The surface this antibody Fv covered, on a putative tail protein from a viral metagenome, was mostly loops, with acidic side chains beside a short hydrophobic run of leucine, valine and isoleucine. All structures and binding outcomes here were predicted by computer, and none was measured in an experiment.

The target: MPQAGIEVPDIGARVYHSASQVIPHIATTTLAFNSERWDTDTIHDLVINNSRLTCKTAGKYLISASVEWAPNAVGYRQLVLFLNGGINIAMVNPNANAIATTRITISTVYNLAINDYVEVLAYQTSGGNLNINPAGNWTPEFMIQRIG

The starting Fv: VH: DVQLQESGPSLVKPSQTLSLTCSVTGDSVTKNYWSWIRKFPGNRLEYMGYVRKNGTTIYNPSLKSRISITRDTSKNQYYLDLNSVTTEDTATYYCANRILDYWGQGTLVTVSA VL: DIVLTQSPATLSVTPGNSVSLSCRASQSVGSNLHWYQQKSHESPRLLIKYASTLQSGIPSRFSGSGSGTDFTLSINSVETEDFGMYFCQQNKDNPPTFGGGTKLEIK

In silico complex, binder last:
């Protein structure tokens, strides 16, 4: 519970990418996000380092991403929430869906200091290039919300 | 549908401040990022900086504290101020949006005594 | 600053032939690399965004490829309207930077 008599400020962002991104076979790729649904704390920049969500107010954050790959039934797909260009703070790596497209959501809660940033890494083993194409309100999406 | 037009002096003396205006139609200065770019003689392009939707700015470090980008939401304009100019600041100045898909026509500014 | 090196500086081509223009970054920019055309007395025009995505209204004879440090703009069957300067531009790091350009001219 937040401290009594104080509402928690709305500190967070949700970003997406409006163009296709090619993910090469067996090549870790940092996802770009060229569009914002909201950003209440200058967490994201549309131009410079648009792959990043950068902490401007220290605290504990819910961090989440949602991605759908183009249809392909071969190999596995991986998402990583990646801190400060060096530290994995969440990972998922399911096998490709043999029947439908592969869709993945990844989430964690993490304590961020001012200027910490998180990115989404994608990796896949389909045997060739595989796109992440924009669609709806759910792919690719990347968000962060301060919860304490 | 988005149109950008630069205006301001074509001649500035060394040590003075170069001041330009970009008038925006077809979009709002509060709903996008807005940039200044310049092209030197010899076809070298330099990205000078931009103002974000919330009014904060990012500047090219090479321009240090000489540059200021501001905006006026009631006039739907944004501005470039470049202090302490020298002849090396002679260039064609462009305003443009965030991804540089809409550009003004450019205005040549000559810095000479 | 990330330096973008474009080659060749000048490329002479007969209309109808295909060409490729190179842009090499001094460090990885991922796919945050964009291509512009500038004809004499005009403002630059965006051709390709994010290495390979064709901008709306640009003819399909233009295409882009590459990631990381090595990028290529290809023009299949060059038309007379395609002659002019071509620039690459990165937004990976501040400051955004442009390449030195390639002049595409009639042979």
């Amino acid at each position: 519970m937040p401290q009594a008599g104080i509402e928690v400020p709305d500190i967070g962002a949700r970003v997406y990418h409006s163009a296709s991104q090619v993910i090469p076979h067996i090549a870790t790729t940092t996802l770009a996000f060229n569009s914002e649904r909201w950003d209440t704390d200058t967490i994201h920049d549309l131009v410079i380092n648009n792959s990043r969500l950068t902490c401007k107010t220290a605290g504990k954050y819910l961090i989440s991403a949602s991605v759908e790959w183009a249809p392909n039934a071969v190999g596995y797909r991986q998402l990583v929430l990646f801190l400060n260009g060096g530290i994995n703070i969440a990972m998922v790596n399911p096998n490709a869906n043999a029947i439908a497209t592969t869709r993945i959501t990844i989430s964690t809660v993490y304590n961020l200091a001012i200027n910490d940033y998180v990115e989404v890494l994608a990796y896949q083993t389909s045997g060739g290039n595989l796109n992440i194409n924009p669609a709806g309100n759910w792919t690719p999406e990347f968000m962060i919300q301060r919860i304490g | 549908d988005v149109q950008l037009q630069e205006s301001g002096p074509s001649l500035v003396k060394p040590s003075q401040t170069l001041s330009l205006t970009c008038s925006v139609t077809g979009d709002s200065v509060t709903k996008n990022y807005w940039s200044w770019i310049r092209k030197f003689p010899g076809n070298r392009l330099e990205y000078m900086g931009y103002v974000r939707k919330n009014g904060t700015t990012i500047y090219n470090p090479s321009l240090k504290s000489r540059i200021s980008i501001t905006r006026d939401t009631s006039k739907n304009q944004y501005y470039l101020d470049l202090n302490s100019v020298t002849t090396e600041d002679t260039a064609t100045y462009y305003c443009a949006n965030r991804i540089l898909d809409y550009w003004g026509q450019g205005t040549l500014v000559t810095v000479s005594a | 600053d990330i330096v973008l090196t474009q080659s060749p500086a000048t490329l002479s081509v007969t209309p109808g032939n295909s060409v490729s223009l190179s842009c090499r970054a001094s460090q990885s920019v991922g796919s945050n690399l964009h291509w512009y055309q500038q004809k004499s007395h005009e403002s630059p025009r965006l051709l390709i965004k994010y290495a390979s995505t064709l901008q709306s209204g640009i003819p399909s004879r233009f295409s882009g490829s590459g990631s990381g440090t090595d990028f290529t703009l290809s023009i299949n069957s060059v038309e007379t309207e395609d002659f002019g300067m071509y620039f690459c531009q990165q937004n990976k790091d501040n400051p955004p930077t442009f390449g030195g350009g390639t002049k595409l001219e009639i042979k």

Numbering runs sequentially along each chain instead of following an antibody scheme. Binder residues are marked heavy or light, and all others belong to the target. Each variant was built on the baseline, the best design up to that point, and compared with it.

For light K49N/S52M/T53G, the model predicted much improved binding. In CDR-L2, light Ser52 had lacked a steady partner, whereas methionine lay against target Val22. Light Thr53 had rested on Ala19, and glycine only grazed Ser20. In the framework, light Lys49 had made no lasting contact, and asparagine just reached His17 and Asn34. The new hydrophobic contact may have helped, but no change could be credited alone. All three entered the baseline.

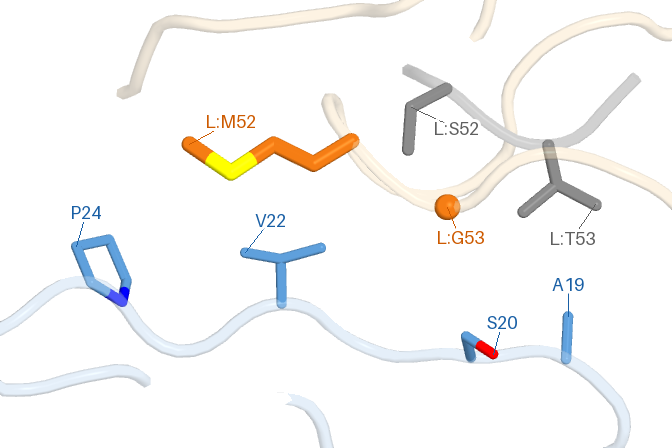
Light T53G and S52M near target Ala19, Ser20, Val22 and Pro24, with old side chains gray, new ones orange and target residues blue. Dashes in these pictures mark polar contacts in a single prediction; the description keeps to bonds found in a majority of the models.

Heavy R98G was modeled next, and it appeared to enhance binding. This CDR-H3 arginine had hydrogen-bonded to Ser35 and the Asn34 backbone and leaned on Leu46, while glycine merely brushed Val47. Elsewhere, heavy Tyr33 and heavy Lys53 gained contacts with Glu36, and light Asn91 bonded to the Val47 backbone. Removing a long side chain probably let its neighbors settle. The glycine was kept.

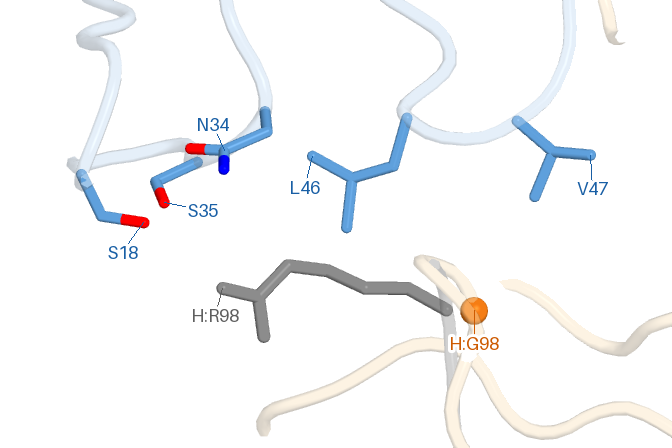
Heavy R98G near target Asn34, Ser35, Leu46 and Val47.

Placed in the baseline, heavy R52E with light N91E/D93F shifted predicted binding unfavorably. Heavy Arg52, in CDR-H2, had formed a salt bridge with Asp45, and glutamate set two negative charges together, a likely cost. In CDR-L3, light Glu91 bonded to the backbone of target Asn49 instead of Val47, and light Phe93, like the aspartate before it, hardly reached Ile48. The variant was dropped.

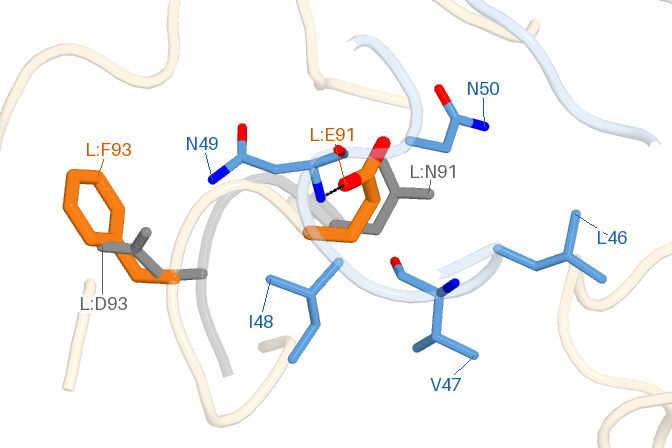
Light N91E/D93F near target Val47, Ile48 and Asn49.

The binder was then changed by light Y50V, and computed binding improved. This CDR-L2 tyrosine had covered His17 and Ala32 and hydrogen-bonded to Asn50. Valine sat against Gln21 and Ala32, while neighboring light Asn49 gained hydrogen bonds to His17 and the Ser20 backbone. The compact side chain may have allowed that closer approach, and it was carried forward.

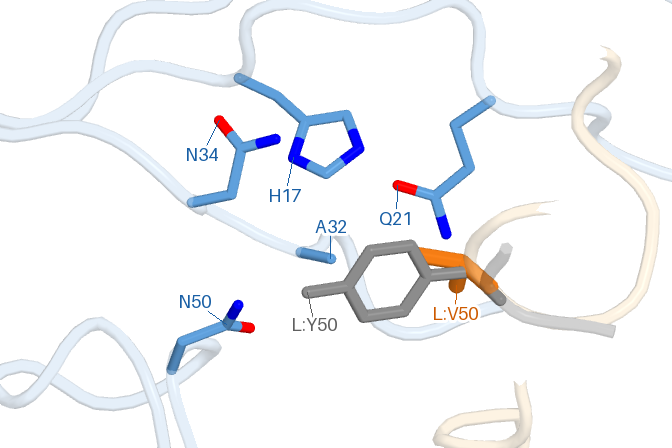
Light Y50V near target His17, Gln21, Ala32 and Asn50.

The prediction for light K92Q was essentially unaltered binding. Glutamine removed a CDR-L3 positive charge near target Arg52 and held one hydrogen bond to target Asn49, but the backbone bond was lost. These effects may have canceled, and the lysine stayed.

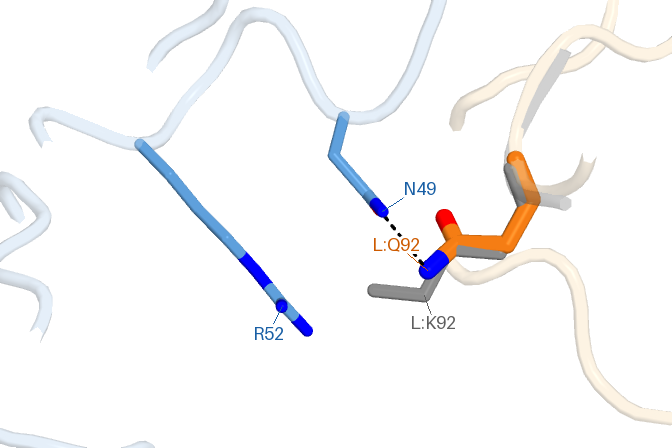
Light K92Q near target Asn49 and Arg52.

When heavy Y33V was modeled with light N49R/V50T, binding appeared severely impaired. Heavy Tyr33, in CDR-H1, had spanned Glu36, Asp45, Leu46 and Val47, of which valine reached only Leu46. Light Arg49 lost both of the asparagine's hydrogen bonds, and light Thr50, shaped like valine but polar, only skimmed His17 and Ala32. With both chains losing contacts, the blame could not be divided. None was kept.

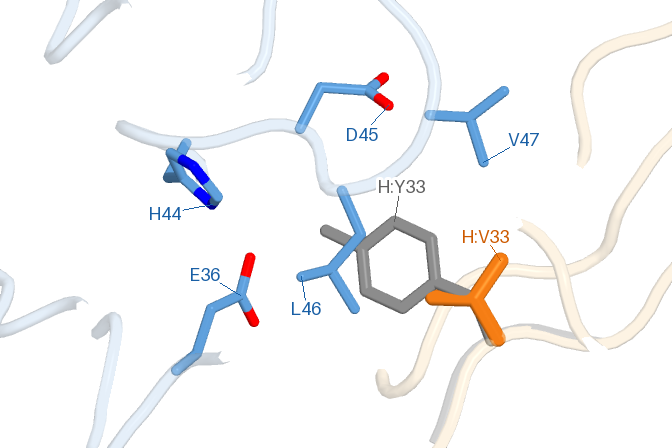
Heavy Y33V near target Glu36 and His44 through Val47.

Light M52F, set into the baseline, moved predicted binding downward and was discarded. Phenylalanine lay against Val22 and Pro24 just as methionine had, and heavy Ile99 even gained a contact with Leu46. The contacts did not explain the loss.

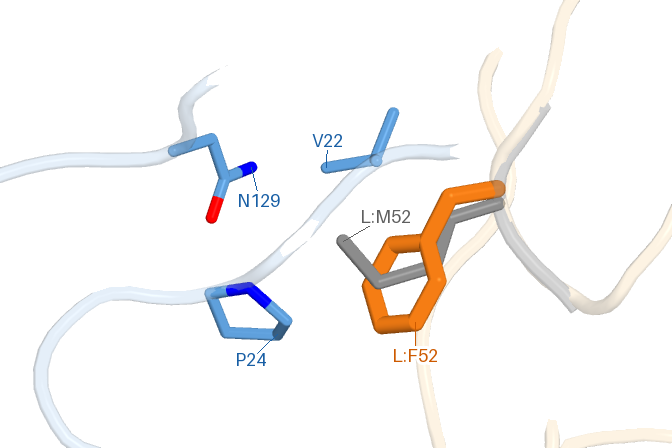
Light M52F near target Val22, Pro24 and Asn129.

The next change was light G53I, and a large drop in computed binding followed. Where glycine had scarcely met the target, isoleucine pressed on Ser20, Gln21 and Val22. But light Asn49 lost its bonds to His17 and Ser20, and heavy Tyr33 came off Val47. The added bulk probably pushed these partners apart, and glycine remained.

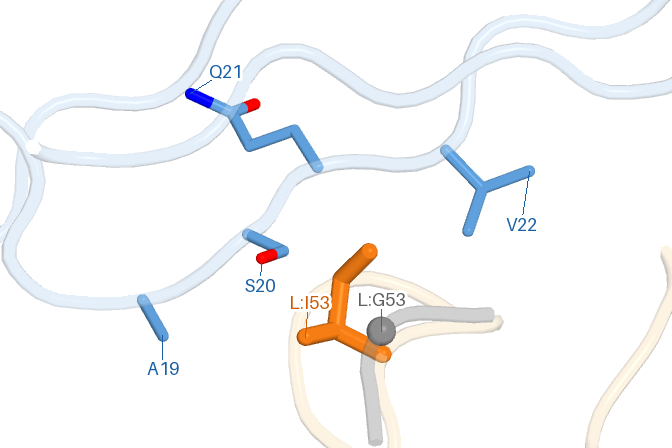
Light G53I near target Ala19 through Val22.

For light G53W, the model returned greatly impaired binding. Tryptophan reached beyond glycine to cover Gln21, Val22 and Ala32, and bonded to the Val22 backbone. Both light Asn49 bonds vanished again, and light Val50 lost Gln21. The ring's new contacts seemed worth less than those it displaced, and it was rejected.

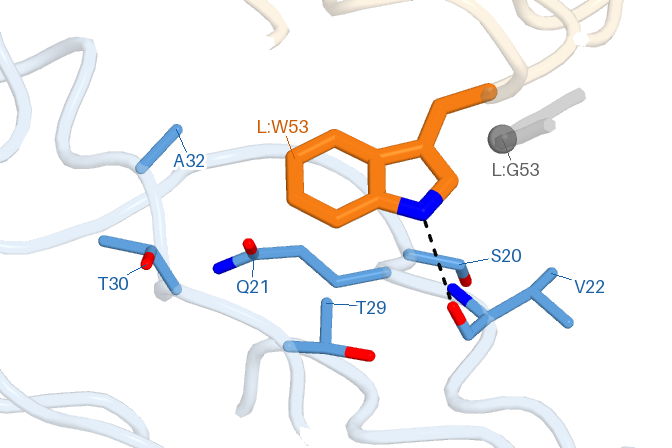
Light G53W near target Ser20, Gln21, Val22 and Ala32.

Modeling heavy Y33F appeared to leave binding about the same. Without the hydroxyl, the hydrogen bonds to Glu36 and the His44 backbone disappeared, yet the ring still lay across Glu36, Asp45, Leu46 and Val47. This suggested that the ring did most of the work. The baseline retained tyrosine.

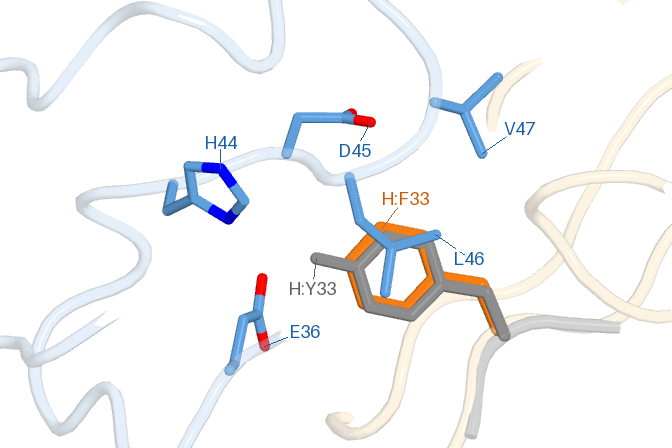
Heavy Y33F near target Glu36 and His44 through Val47.

Introduced into the baseline, light G53D shifted predicted binding for the worse. Unlike glycine, aspartate rested on Gln21 and bonded to the Val22 backbone, but light Asn49 lost its hydrogen bonds and light Val50 its hold on Gln21. Aliphatic, aromatic and acidic side chains had now broken the same bonds, pointing to a shortage of room. Glycine stayed.

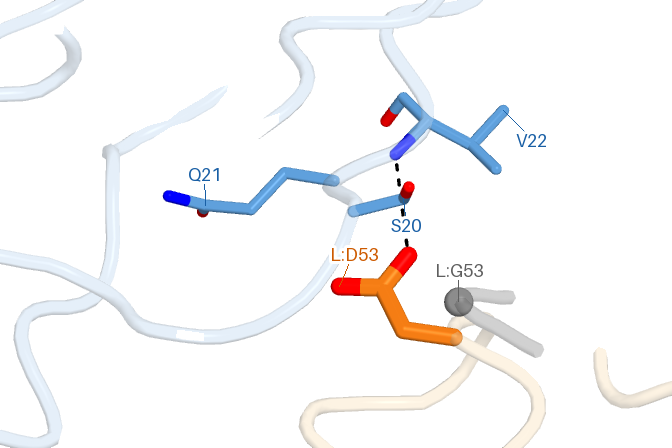
Light G53D near target Ser20, Gln21 and Val22.

The binder next received heavy Y50V/I99T with light M52S, and computed binding fell sharply. Heavy Tyr50, in CDR-H2, had hydrogen-bonded to Asp45 and lain along Asp45, Val47 and Ile48, whereas valine held only Val47. Heavy Thr99 preserved isoleucine's contact with Asn34, while light Ser52 kept Val22 but lost Pro24. Heavy Tyr33 and light Asn91 also shed contacts. Thinner packing at both patches was a plausible cause, and the changes were set aside.

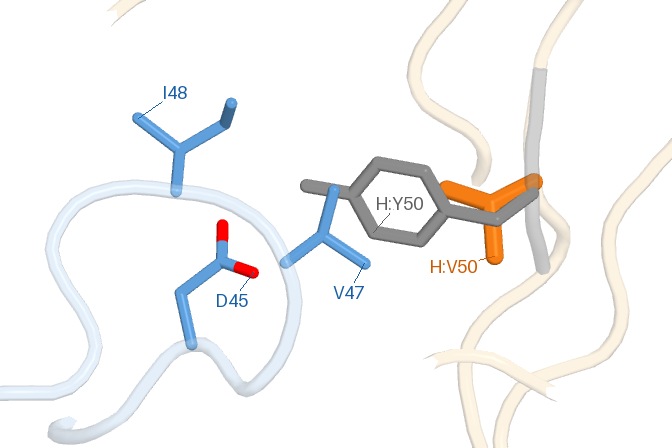
Heavy Y50V near target Asp45, Val47 and Ile48.

The model's answer for heavy G98E was weaker binding. Glutamate leaned on Leu46, which glycine had only brushed, and heavy Tyr33 lost its packing against Glu36. Arginine had shown a similar pattern with the opposite charge, so size was the likelier problem. The baseline stood.

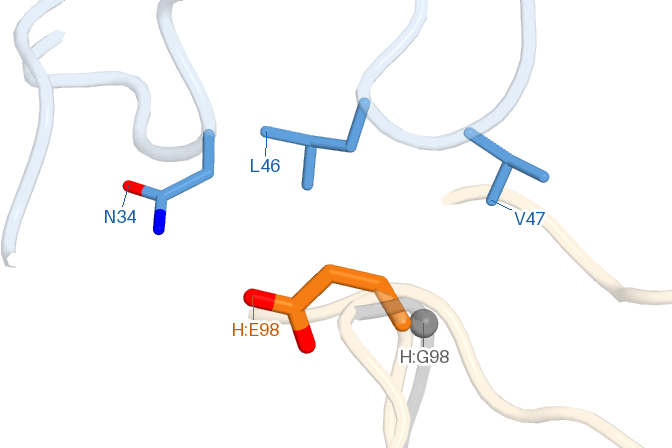
Heavy G98E near target Asn34, Leu46 and Val47.

Heavy K53E, once modeled, seemed to leave binding largely unaffected. This CDR-H2 lysine had made a salt bridge and a backbone hydrogen bond with Glu36, and glutamate put a like charge there instead. New bonds from heavy Tyr33 to the Leu46 backbone and from heavy Arg52 to the His44 backbone may have compensated. The change was not adopted.

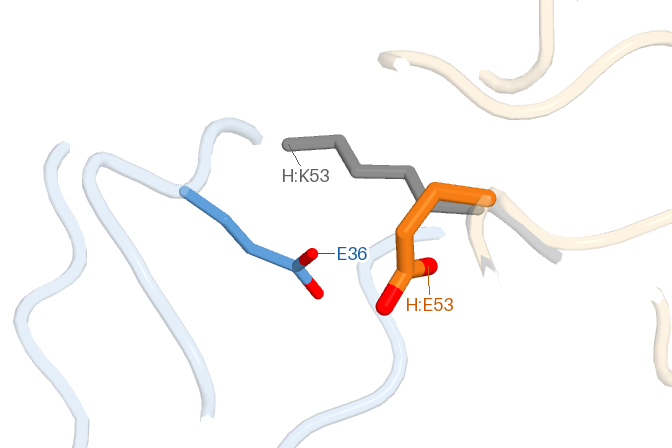
Heavy K53E near target Glu36.

Added to the baseline, heavy Y50V with light K92S/N94L shifted predicted binding steeply downward. Heavy Val50 again gave up Asp45 and Ile48, while heavy Tyr33 lost its packing on Asp45 and light Asn91 its packing on Val47. Light Ser92 lacked lysine's bonds to target Asn49, although light Leu94 met Ile48 more fully than asparagine had. Two large losses now shared heavy Y50V, implicating it without isolating it. Nothing was carried forward.

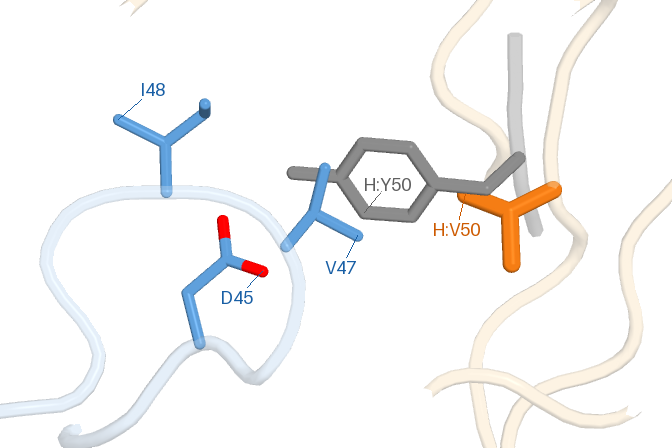
Heavy Y50V beside target Asp45, Val47 and Ile48.

The binder was altered by heavy Y33R/Y50T with light N91R, and the predicted result was a major impairment. Heavy Arg33 gained a salt bridge with Glu36 but lost the ring's contacts with Asp45 and Val47. Heavy Thr50 let go of Asp45 and Ile48 and hardly met Val47. Light Arg91 still touched Val47 but no longer bonded to its backbone. A new charge pair apparently could not offset these losses, and the variant was dropped.

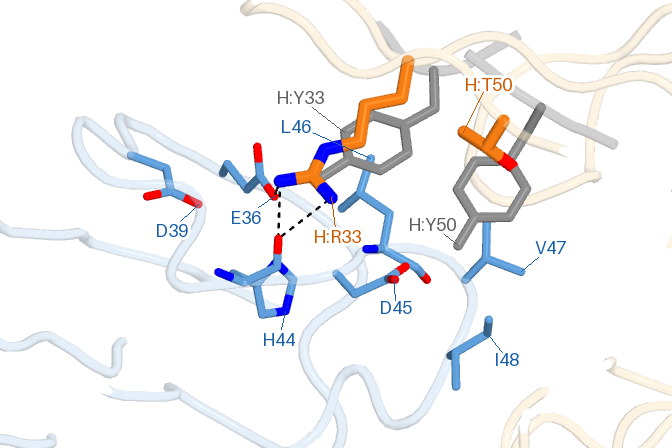
Heavy Y33R/Y50T near target Glu36 and His44 through Ile48.

The best design overall combined heavy R98G with light K49N/Y50V/S52M/T53G. It was predicted to bind far better than the starting Fv, with a confidently modeled interface.

Its sequence: VH: DVQLQESGPSLVKPSQTLSLTCSVTGDSVTKNYWSWIRKFPGNRLEYMGYVRKNGTTIYNPSLKSRISITRDTSKNQYYLDLNSVTTEDTATYYCANGILDYWGQGTLVTVSA VL: DIVLTQSPATLSVTPGNSVSLSCRASQSVGSNLHWYQQKSHESPRLLINVAMGLQSGIPSRFSGSGSGTDFTLSINSVETEDFGMYFCQQNKDNPPTFGGGTKLEIK

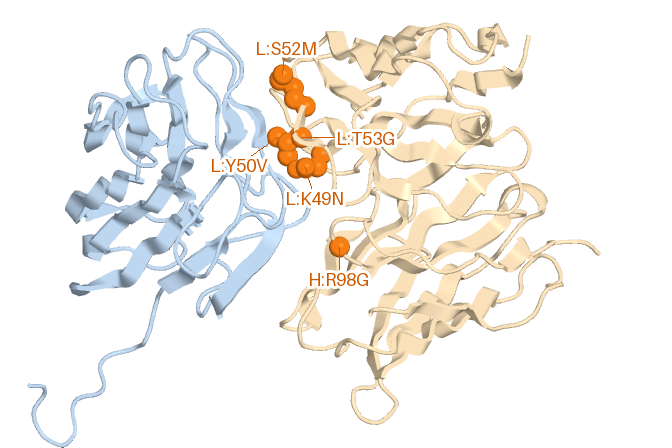
The whole final complex, with the target pale blue, the binder pale orange and side chains that differ from the start as orange spheres.

On the target's Asp45 to Ile48 loop, the predictions favored broad aromatic coverage: tyrosine or phenylalanine at heavy 33 and, judging from combined changes, tyrosine at heavy 50. Similarly indirect evidence supported arginine at heavy 52 opposite Asp45, and asparagine at light 91 against the loop's backbone. The charges at heavy 53 and light 92 seemed to matter little.

At the patch spanning target His17 to Pro24 and Ala32, the predictions favored a compact valine at light 50 and methionine over phenylalanine at light 52, alongside a hydrogen-bonding asparagine at light 49. Glycine did best at light 53 and heavy 98, where larger residues made contacts of their own at their neighbors' expense. The things to avoid, as modeled, were filling those two spaces, giving up the rings at heavy 33 and heavy 50, and probably facing target Asp45 with another acid.